Student: Which surface of the target does this binder cover?

Tutor: The target is a bacterial acetolactate synthase small subunit. The binder covers one helix, its flanking loops and parts of the neighboring strands.

Student: The target sequence is: MRHIIAILLQNEAGALTRVAGLFSTRGYNIESLAVAPTDDPTVSRLTLVTKGSDQVIQQIVNQLNKLIDVVNVLDMTRGEHLERELVLLRLKLDPAHTDAVRGHVVRSGGRVLDPAADGFVVELTASEAEVNSFVAELGRRAELLEVVRSGALGISRSARPLRARPAPASA

The starting 76-residue minibinder is: SELIREVRREVREASRRGNKGSVVALVQALWIEMNRHRGEFTPEDRREFAEIVREALRALGGDLSSELRDILRAAS

Predicted structure:
């Protein structure tokens, strides 16, 4: 079963690699990993997608919570959440078909970033399924020179925001 | 450093298992940390990282290599 897990980490050398290593050493393939700093520059948020049974993933979550650099963990899989993935595609287009491809990109919710004749670059941010469909459809209409995917990002719908533990108040 | 050697072992094991996503994730994770914590990694660490990426590219073939090639180019 596919799991999407958000993890808050302190920005310490080795923290991110230890998290990735925990999944890898237990033999689970990491299907994607995306990471960026939060509003707090000492803390990063990563989104990790993997496959496993609910029981196995709960064991991994319990182990993550024991790591000193892990601030918080949320398995978003079974809760309401939003997922988005950015893709950039470089296409080789016949000039006669450029307007049709542009129309399809716009109808899909994407945009043209670079209309260069020798490397037409387009963008889409959507669900994993929508990105997969977009890449497949454009591959039927044009030669895909380059496909760049960010990996999925996930955010829980509102009920329990994933936050770093607040700094102790002076009181 | 011990971190780089551990990651090297993990990348080799993931490659042996055919876990291509884990290989990419481990390489990306180490690359991100080396860029964020430049003073904590020696030139020898950077050279060893480049070798890890080359080993991963040889083991995985073409399917996931664009991300790893970009990392290798930037790390060189």
């Amino acid at each position: 079963m596919r799991h999407i897990i958000a993890i808050l980490l302190q920005n310490e050398a080795g923290a991110l690699t230890r998290v990735a290593g925990l999944f890898s050493t237990r033999g689970y393939n990491i299907e994607s990993l995306a990471v960026a700093p939060t509003d707090d520059p000492t803390v990063s948020r990563l989104t990790l997608v993997t496959k496993g049974s609910d029981q196995v993933i709960q064991q991994i979550v319990n182990q993550l919570n024991k790591l000193i650099d892990v601030v918080n963990v949320l398995d978003m899989t079974r809760g309401e959440h939003l997922e988005r993935e950015l893709v950039l595609l470089r296409l080789k287009l016949d000039p006669a078909h450029t307007d049709a491809v542009r129309g399809h990109v716009v109808r899909s919710g994407g945009r043209v970033l670079d209309p260069a004749a020798d490397g037409f670059v387009v963008e889409l941010t959507a669900s994993e399924a929508e990105v997969n469909s977009f890449v497949a459809e454009l591959g039927r209409r044009a030669e895909l020179l380059e496909v760049v995917r960010s990996g999925a990002l996930g955010i829980s719908r509102s009920a329990r925001p994933l936050r770093a533990r607040p700094a102790p108040a002076s009181a | 450093s011990e971190l780089i050697r551990e990651v090297r072992r993990e990348v080799r094991e993931a490659s042996r298992r055919g876990n291509k996503g884990s290989v990419v994730a481990l390489v990306q994770a180490l690359w991100i940390e080396m860029n964020r914590h430049r003073g904590e990694f020696t030139p020898e660490d950077r050279r060893e990282f480049a070798e890890i990426v080359r080993e991963a590219l040889r083991a995985l073939g073409g399917d996931l290599s664009s991300e790893l090639r970009d990392i290798l180019r930037a790390a060189s």

How do they meet?

Tutor: The binder's first two helices lie against the target helix, reaching target N11 to G14 at one end and G27 to I30 at the other. All structures and binding effects here are computed estimates, untested by experiment.

Student: Is the mutant with L to I at position 3 predicted to strengthen or weaken binding?

Tutor: It is predicted to strengthen it, and becomes the working design. In the binder's first helix, L3 touches target G14, while I3 also reaches A13. Binder E33 and E40 gain packing against target T17 and A13, respectively. Isoleucine branches nearer the backbone, which may suit this patch of small residues.

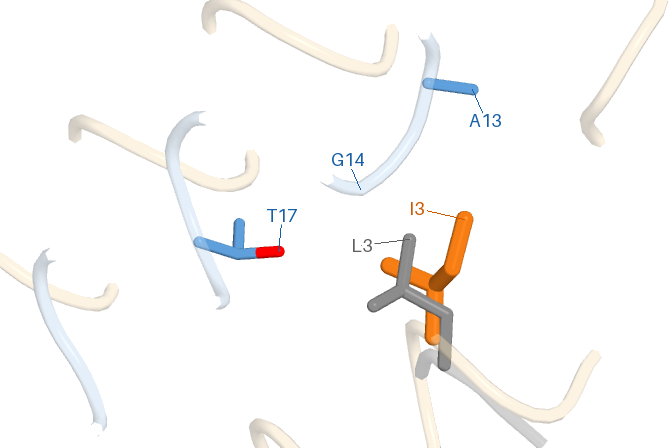
L to I at position 3, with the old side chain gray, the new one orange, and target A13, G14 and T17 blue. The close-ups each come from a single predicted structure, whose polar contacts are dashed; the text counts only contacts that most of the models share.

Student: True or false: with G to V at position 21, I to F at position 32 and H to T at position 37, predicted binding falls below the working design's.

Tutor: True, far below. Binder G21 hydrogen-bonds through its backbone to target N29, I32 meets target L16, and H37 lies against target N11 to A13. The mutant cannot be placed reliably, so no single edit can be blamed.

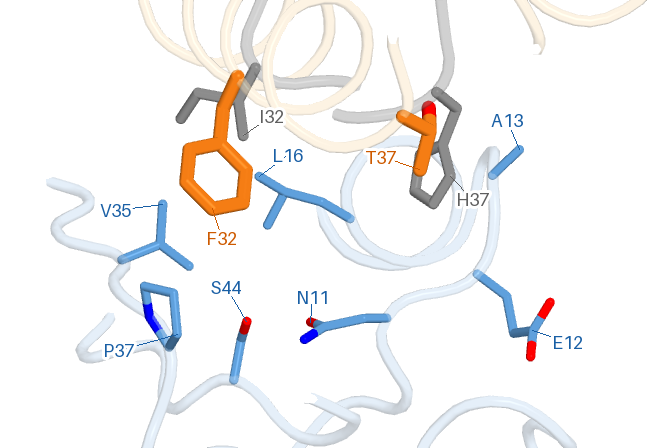
I to F at position 32 and H to T at position 37, near target N11 to A13 and L16.

Student: Does L to N at position 30 do anything to binding at all?

Tutor: Yes, it greatly weakens predicted binding. In the second helix, L30 rests against target T17, which asparagine only grazes. Binder S22, A25 and A29 also lose packing, although R36 gains target P37. A smaller, polar residue here probably unsettles the helix's fit.

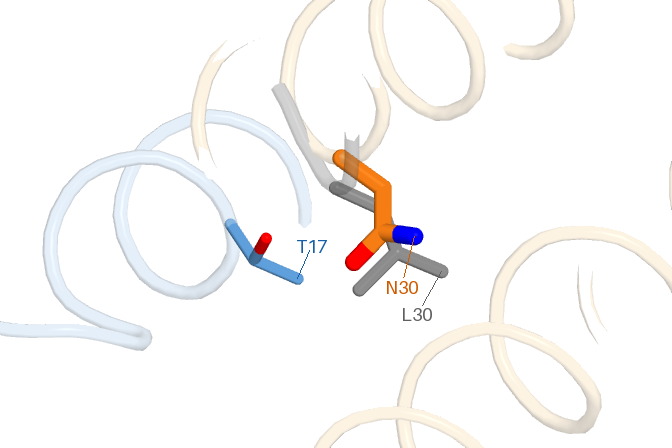
L to N at position 30, beside target T17.

Student: Do S to A at position 22 and I to A at position 32 make the binder stick better?

Tutor: No, predicted binding is far worse, with no dependable bound structure. Binder S22 hydrogen-bonds with target Y28, N29 and I30, and I32 covers target L16. Alanine lacks both serine's hydroxyl and isoleucine's reach, and either loss could matter.

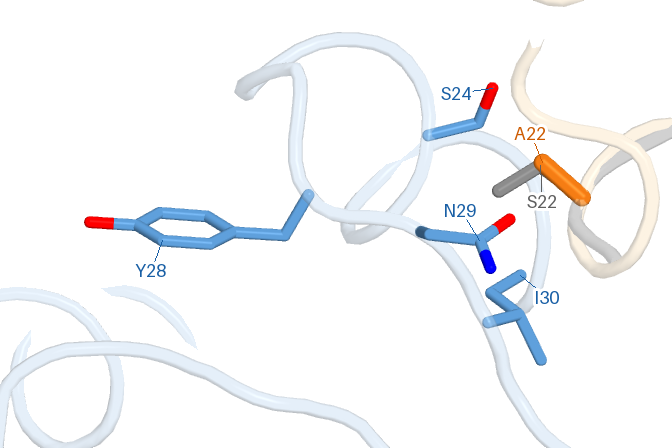
S to A at position 22, overlaid on the earlier pose near target Y28, N29 and I30.

Student: Do A to V at position 29, L to Y at position 30 and H to I at position 37 strengthen or weaken binding?

Tutor: They are predicted to weaken it sharply. Binder A29 sits against target L16 and T17, with L30 also on T17, so larger residues may crowd that helix. But H37's loop contacts are at stake too, and the mutant's placement is uncertain.

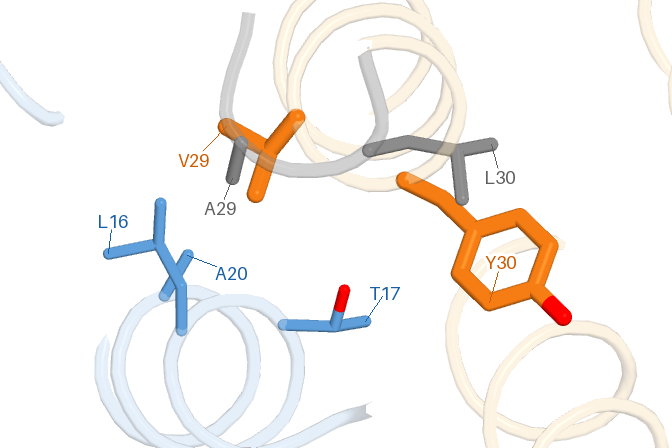
A to V at position 29 and L to Y at position 30, with target L16, T17 and A20.

Student: True or false: with E to N at position 10 and N to L at position 19, the binder holds less well.

Tutor: False; it is predicted to bind better, and both edits join the working design. Binder loop residue 19 trades a hydrogen bond to target G27's backbone for broader packing across G27, Y28 and N29. Position 10 only brushes the target either way, and binder S22 loses some contact with target I30. Leucine's coverage may explain the gain, but the edits are not separated.

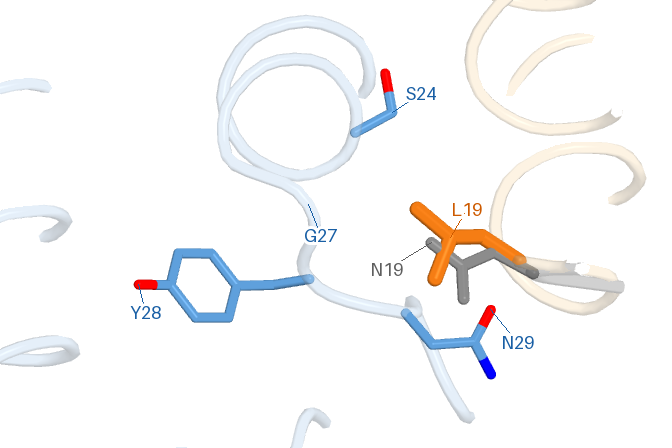
N to L at position 19, with target G27, Y28 and N29.

Student: Do V to K at position 7, A to M at position 29 and R to N at position 36 affect binding at all?

Tutor: Yes, predicted binding drops steeply, and no clear docking emerges. Binder V7 and A29 both touch target T17, where charge or bulk may fit poorly. Asparagine may also be too short for binder R36's hydrogen bonds to target N11 and S44.

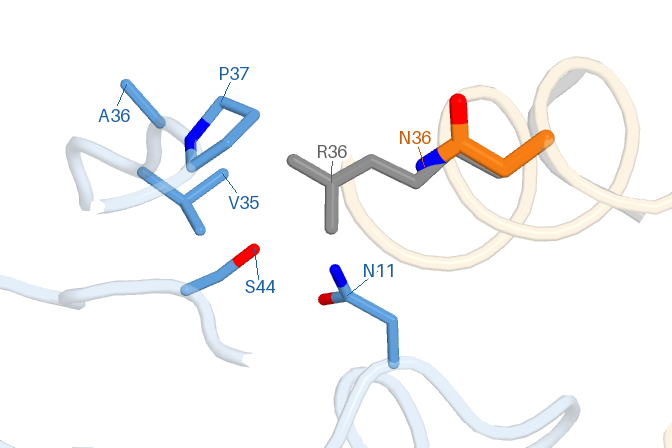
R to N at position 36, overlaid on the earlier pose near target N11 and S44.

Student: Does R to W at position 36 improve the binder's grip?

Tutor: No, predicted binding stays roughly where it is, so R36 remains. Tryptophan gives up those hydrogen bonds but lies across target N11, V35, A36, P37 and S44. Its broad ring seems to compensate.

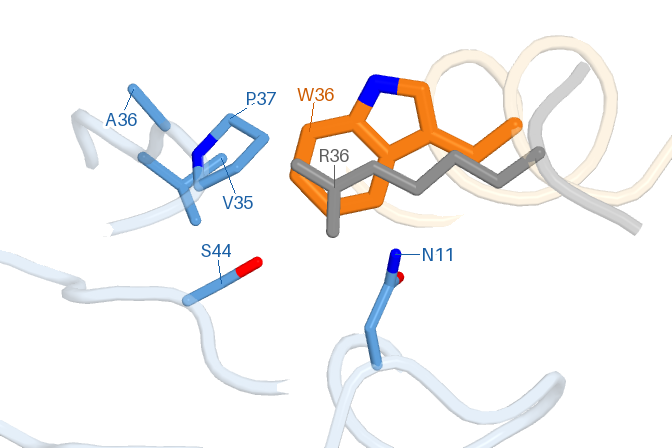
R to W at position 36, with target N11, V35 to P37 and S44.

Student: Is E to K at position 67 expected to strengthen or weaken binding?

Tutor: Neither; the prediction is about the same, and E67 stays. This fourth-helix position has no steady target contact with either charge, which probably explains the indifference.

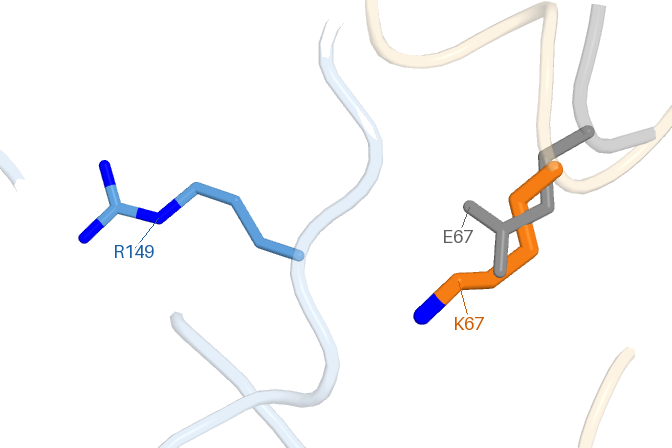
E to K at position 67, with target R149.

Student: True or false: V to I at position 24 with H to F at position 37 weakens binding.

Tutor: False; predicted binding is about as good, and neither edit is kept. Binder position 24 makes no lasting target contact either way. F37 adds target N11 to histidine's current contacts, E12 and A13, and binder E33 gains a hydrogen bond to target T17, without evident benefit.

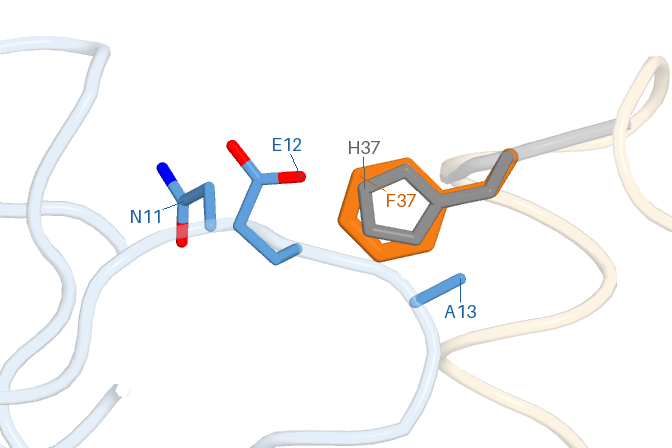
H to F at position 37, with target N11, E12 and A13.

Student: Do A to P at position 29, L to E at position 30 and H to R at position 37 change anything?

Tutor: Yes, modeled binding is much weaker, with no trustworthy placement. Proline may distort the second helix where it meets target L16 and T17. The other edits put charges where leucine touches target T17 and histidine touches E12 and A13. Their separate effects are unknown.

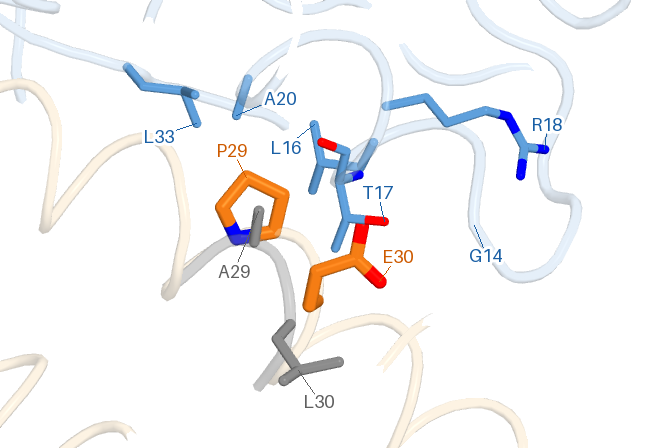
A to P at position 29 and L to E at position 30, overlaid on the earlier pose near target L16 and T17.

Student: Do E to L at position 13, H to F at position 37 and L to I at position 57 make it stick better?

Tutor: Yes, predicted binding improves, and all three enter the working design. Unlike E13, the first helix's L13 settles against target S24 and T25, while binder N10 gains packing on target G21 and S24 and a backbone hydrogen bond to S24. F37 again adds target N11, and position 57 stays off the interface. Since phenylalanine brings no gain in its earlier pairing, L13 is a plausible contributor, though it is not isolated.

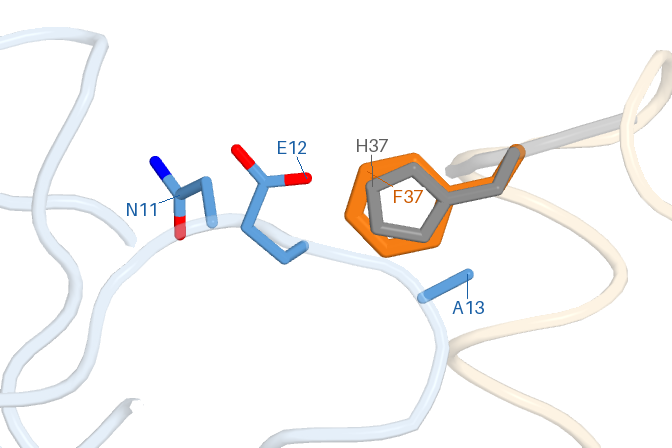
H to F at position 37, beside target N11 to A13.

Student: Is binding stronger or weaker with L to R at position 26, F to P at position 37 and E to W at position 40?

Tutor: It is predicted to be far weaker, leaving the bound arrangement unresolved. Binder L26 meets target A20, a nonpolar spot that probably disfavors arginine. The other edits could disrupt the binder loop, where F37 and E40 both touch target A13.

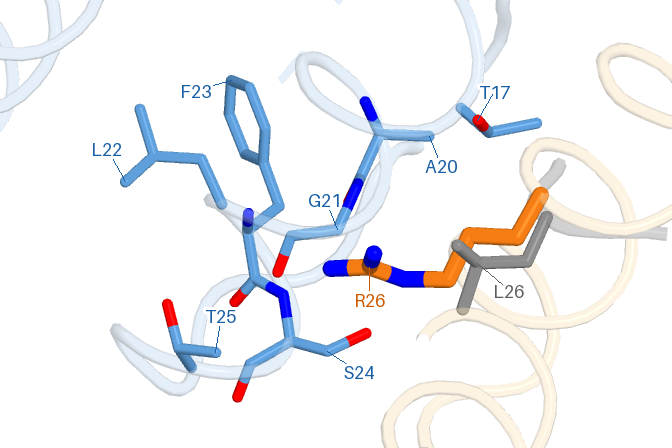
L to R at position 26, overlaid on the earlier pose near target T17, A20 and G21.

Student: True or false: E to M at position 40 makes binding worse.

Tutor: False; it is predicted to bind about as well, so E40 stays. Both side chains touch target A13, suggesting that this contact needs no charge.

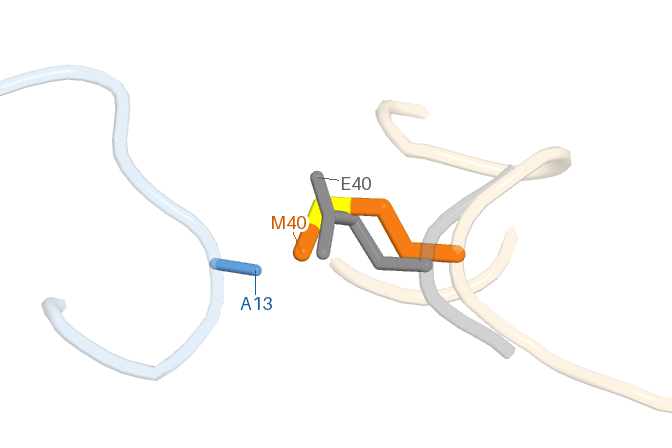
E to M at position 40, with target A13.

Student: Do A to K at position 25, L to M at position 26 and R to E at position 36 improve binding?

Tutor: No, computed binding is far worse, without a convincing complex. Binder A25 nestles against target I30 and L33, where lysine is probably too long and polar. Changing L26's fit on target A20, or R36's bonds to target N11 and S44, may also contribute.

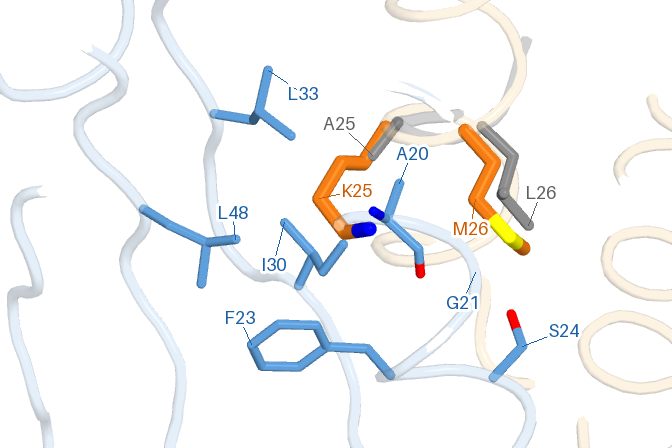
A to K at position 25 and L to M at position 26, overlaid on the earlier pose near target A20, I30 and L33.

Student: Which design is best overall?

Tutor: The working design carrying I3, N10, L13, L19, F37 and I57. It is predicted to bind far better than the start, with a confidently modeled interface.

Its sequence is: SEIIREVRRNVRLASRRGLKGSVVALVQALWIEMNRFRGEFTPEDRREFAEIVREAIRALGGDLSSELRDILRAAS

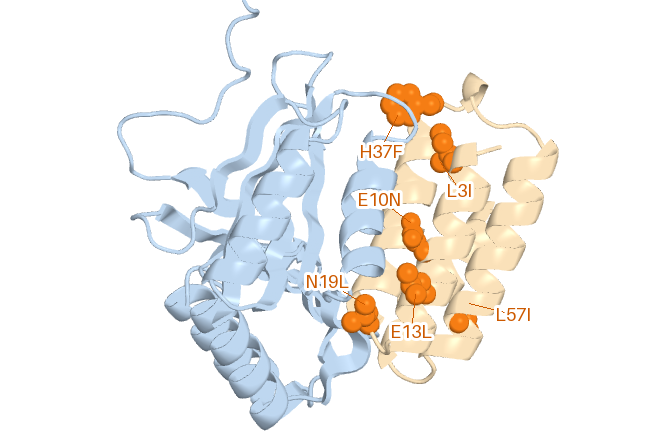
The final complex, with the target pale blue, the binder pale orange and side chains that differ from the start as orange spheres.

Student: What does this target want from a binder?

Tutor: The predictions favor a closely fitted second helix: small A25 and A29, with nonpolar L26, L30 and I32, against target L16, T17, A20, I30 and L33. Hydrogen bonds flank this core, from binder S22 and the nearby backbone to target Y28 through I30, and from binder E33 to target G14 through T17.

At the edges, they favor nonpolar packing from binder I3, L13 and L19. Position 36 accepts arginine or tryptophan, 37 histidine or phenylalanine, and 40 glutamate or methionine. They argue against bulk, charge or proline in the core, though that evidence comes from combined edits. The clearest single edit to avoid is L to N at position 30.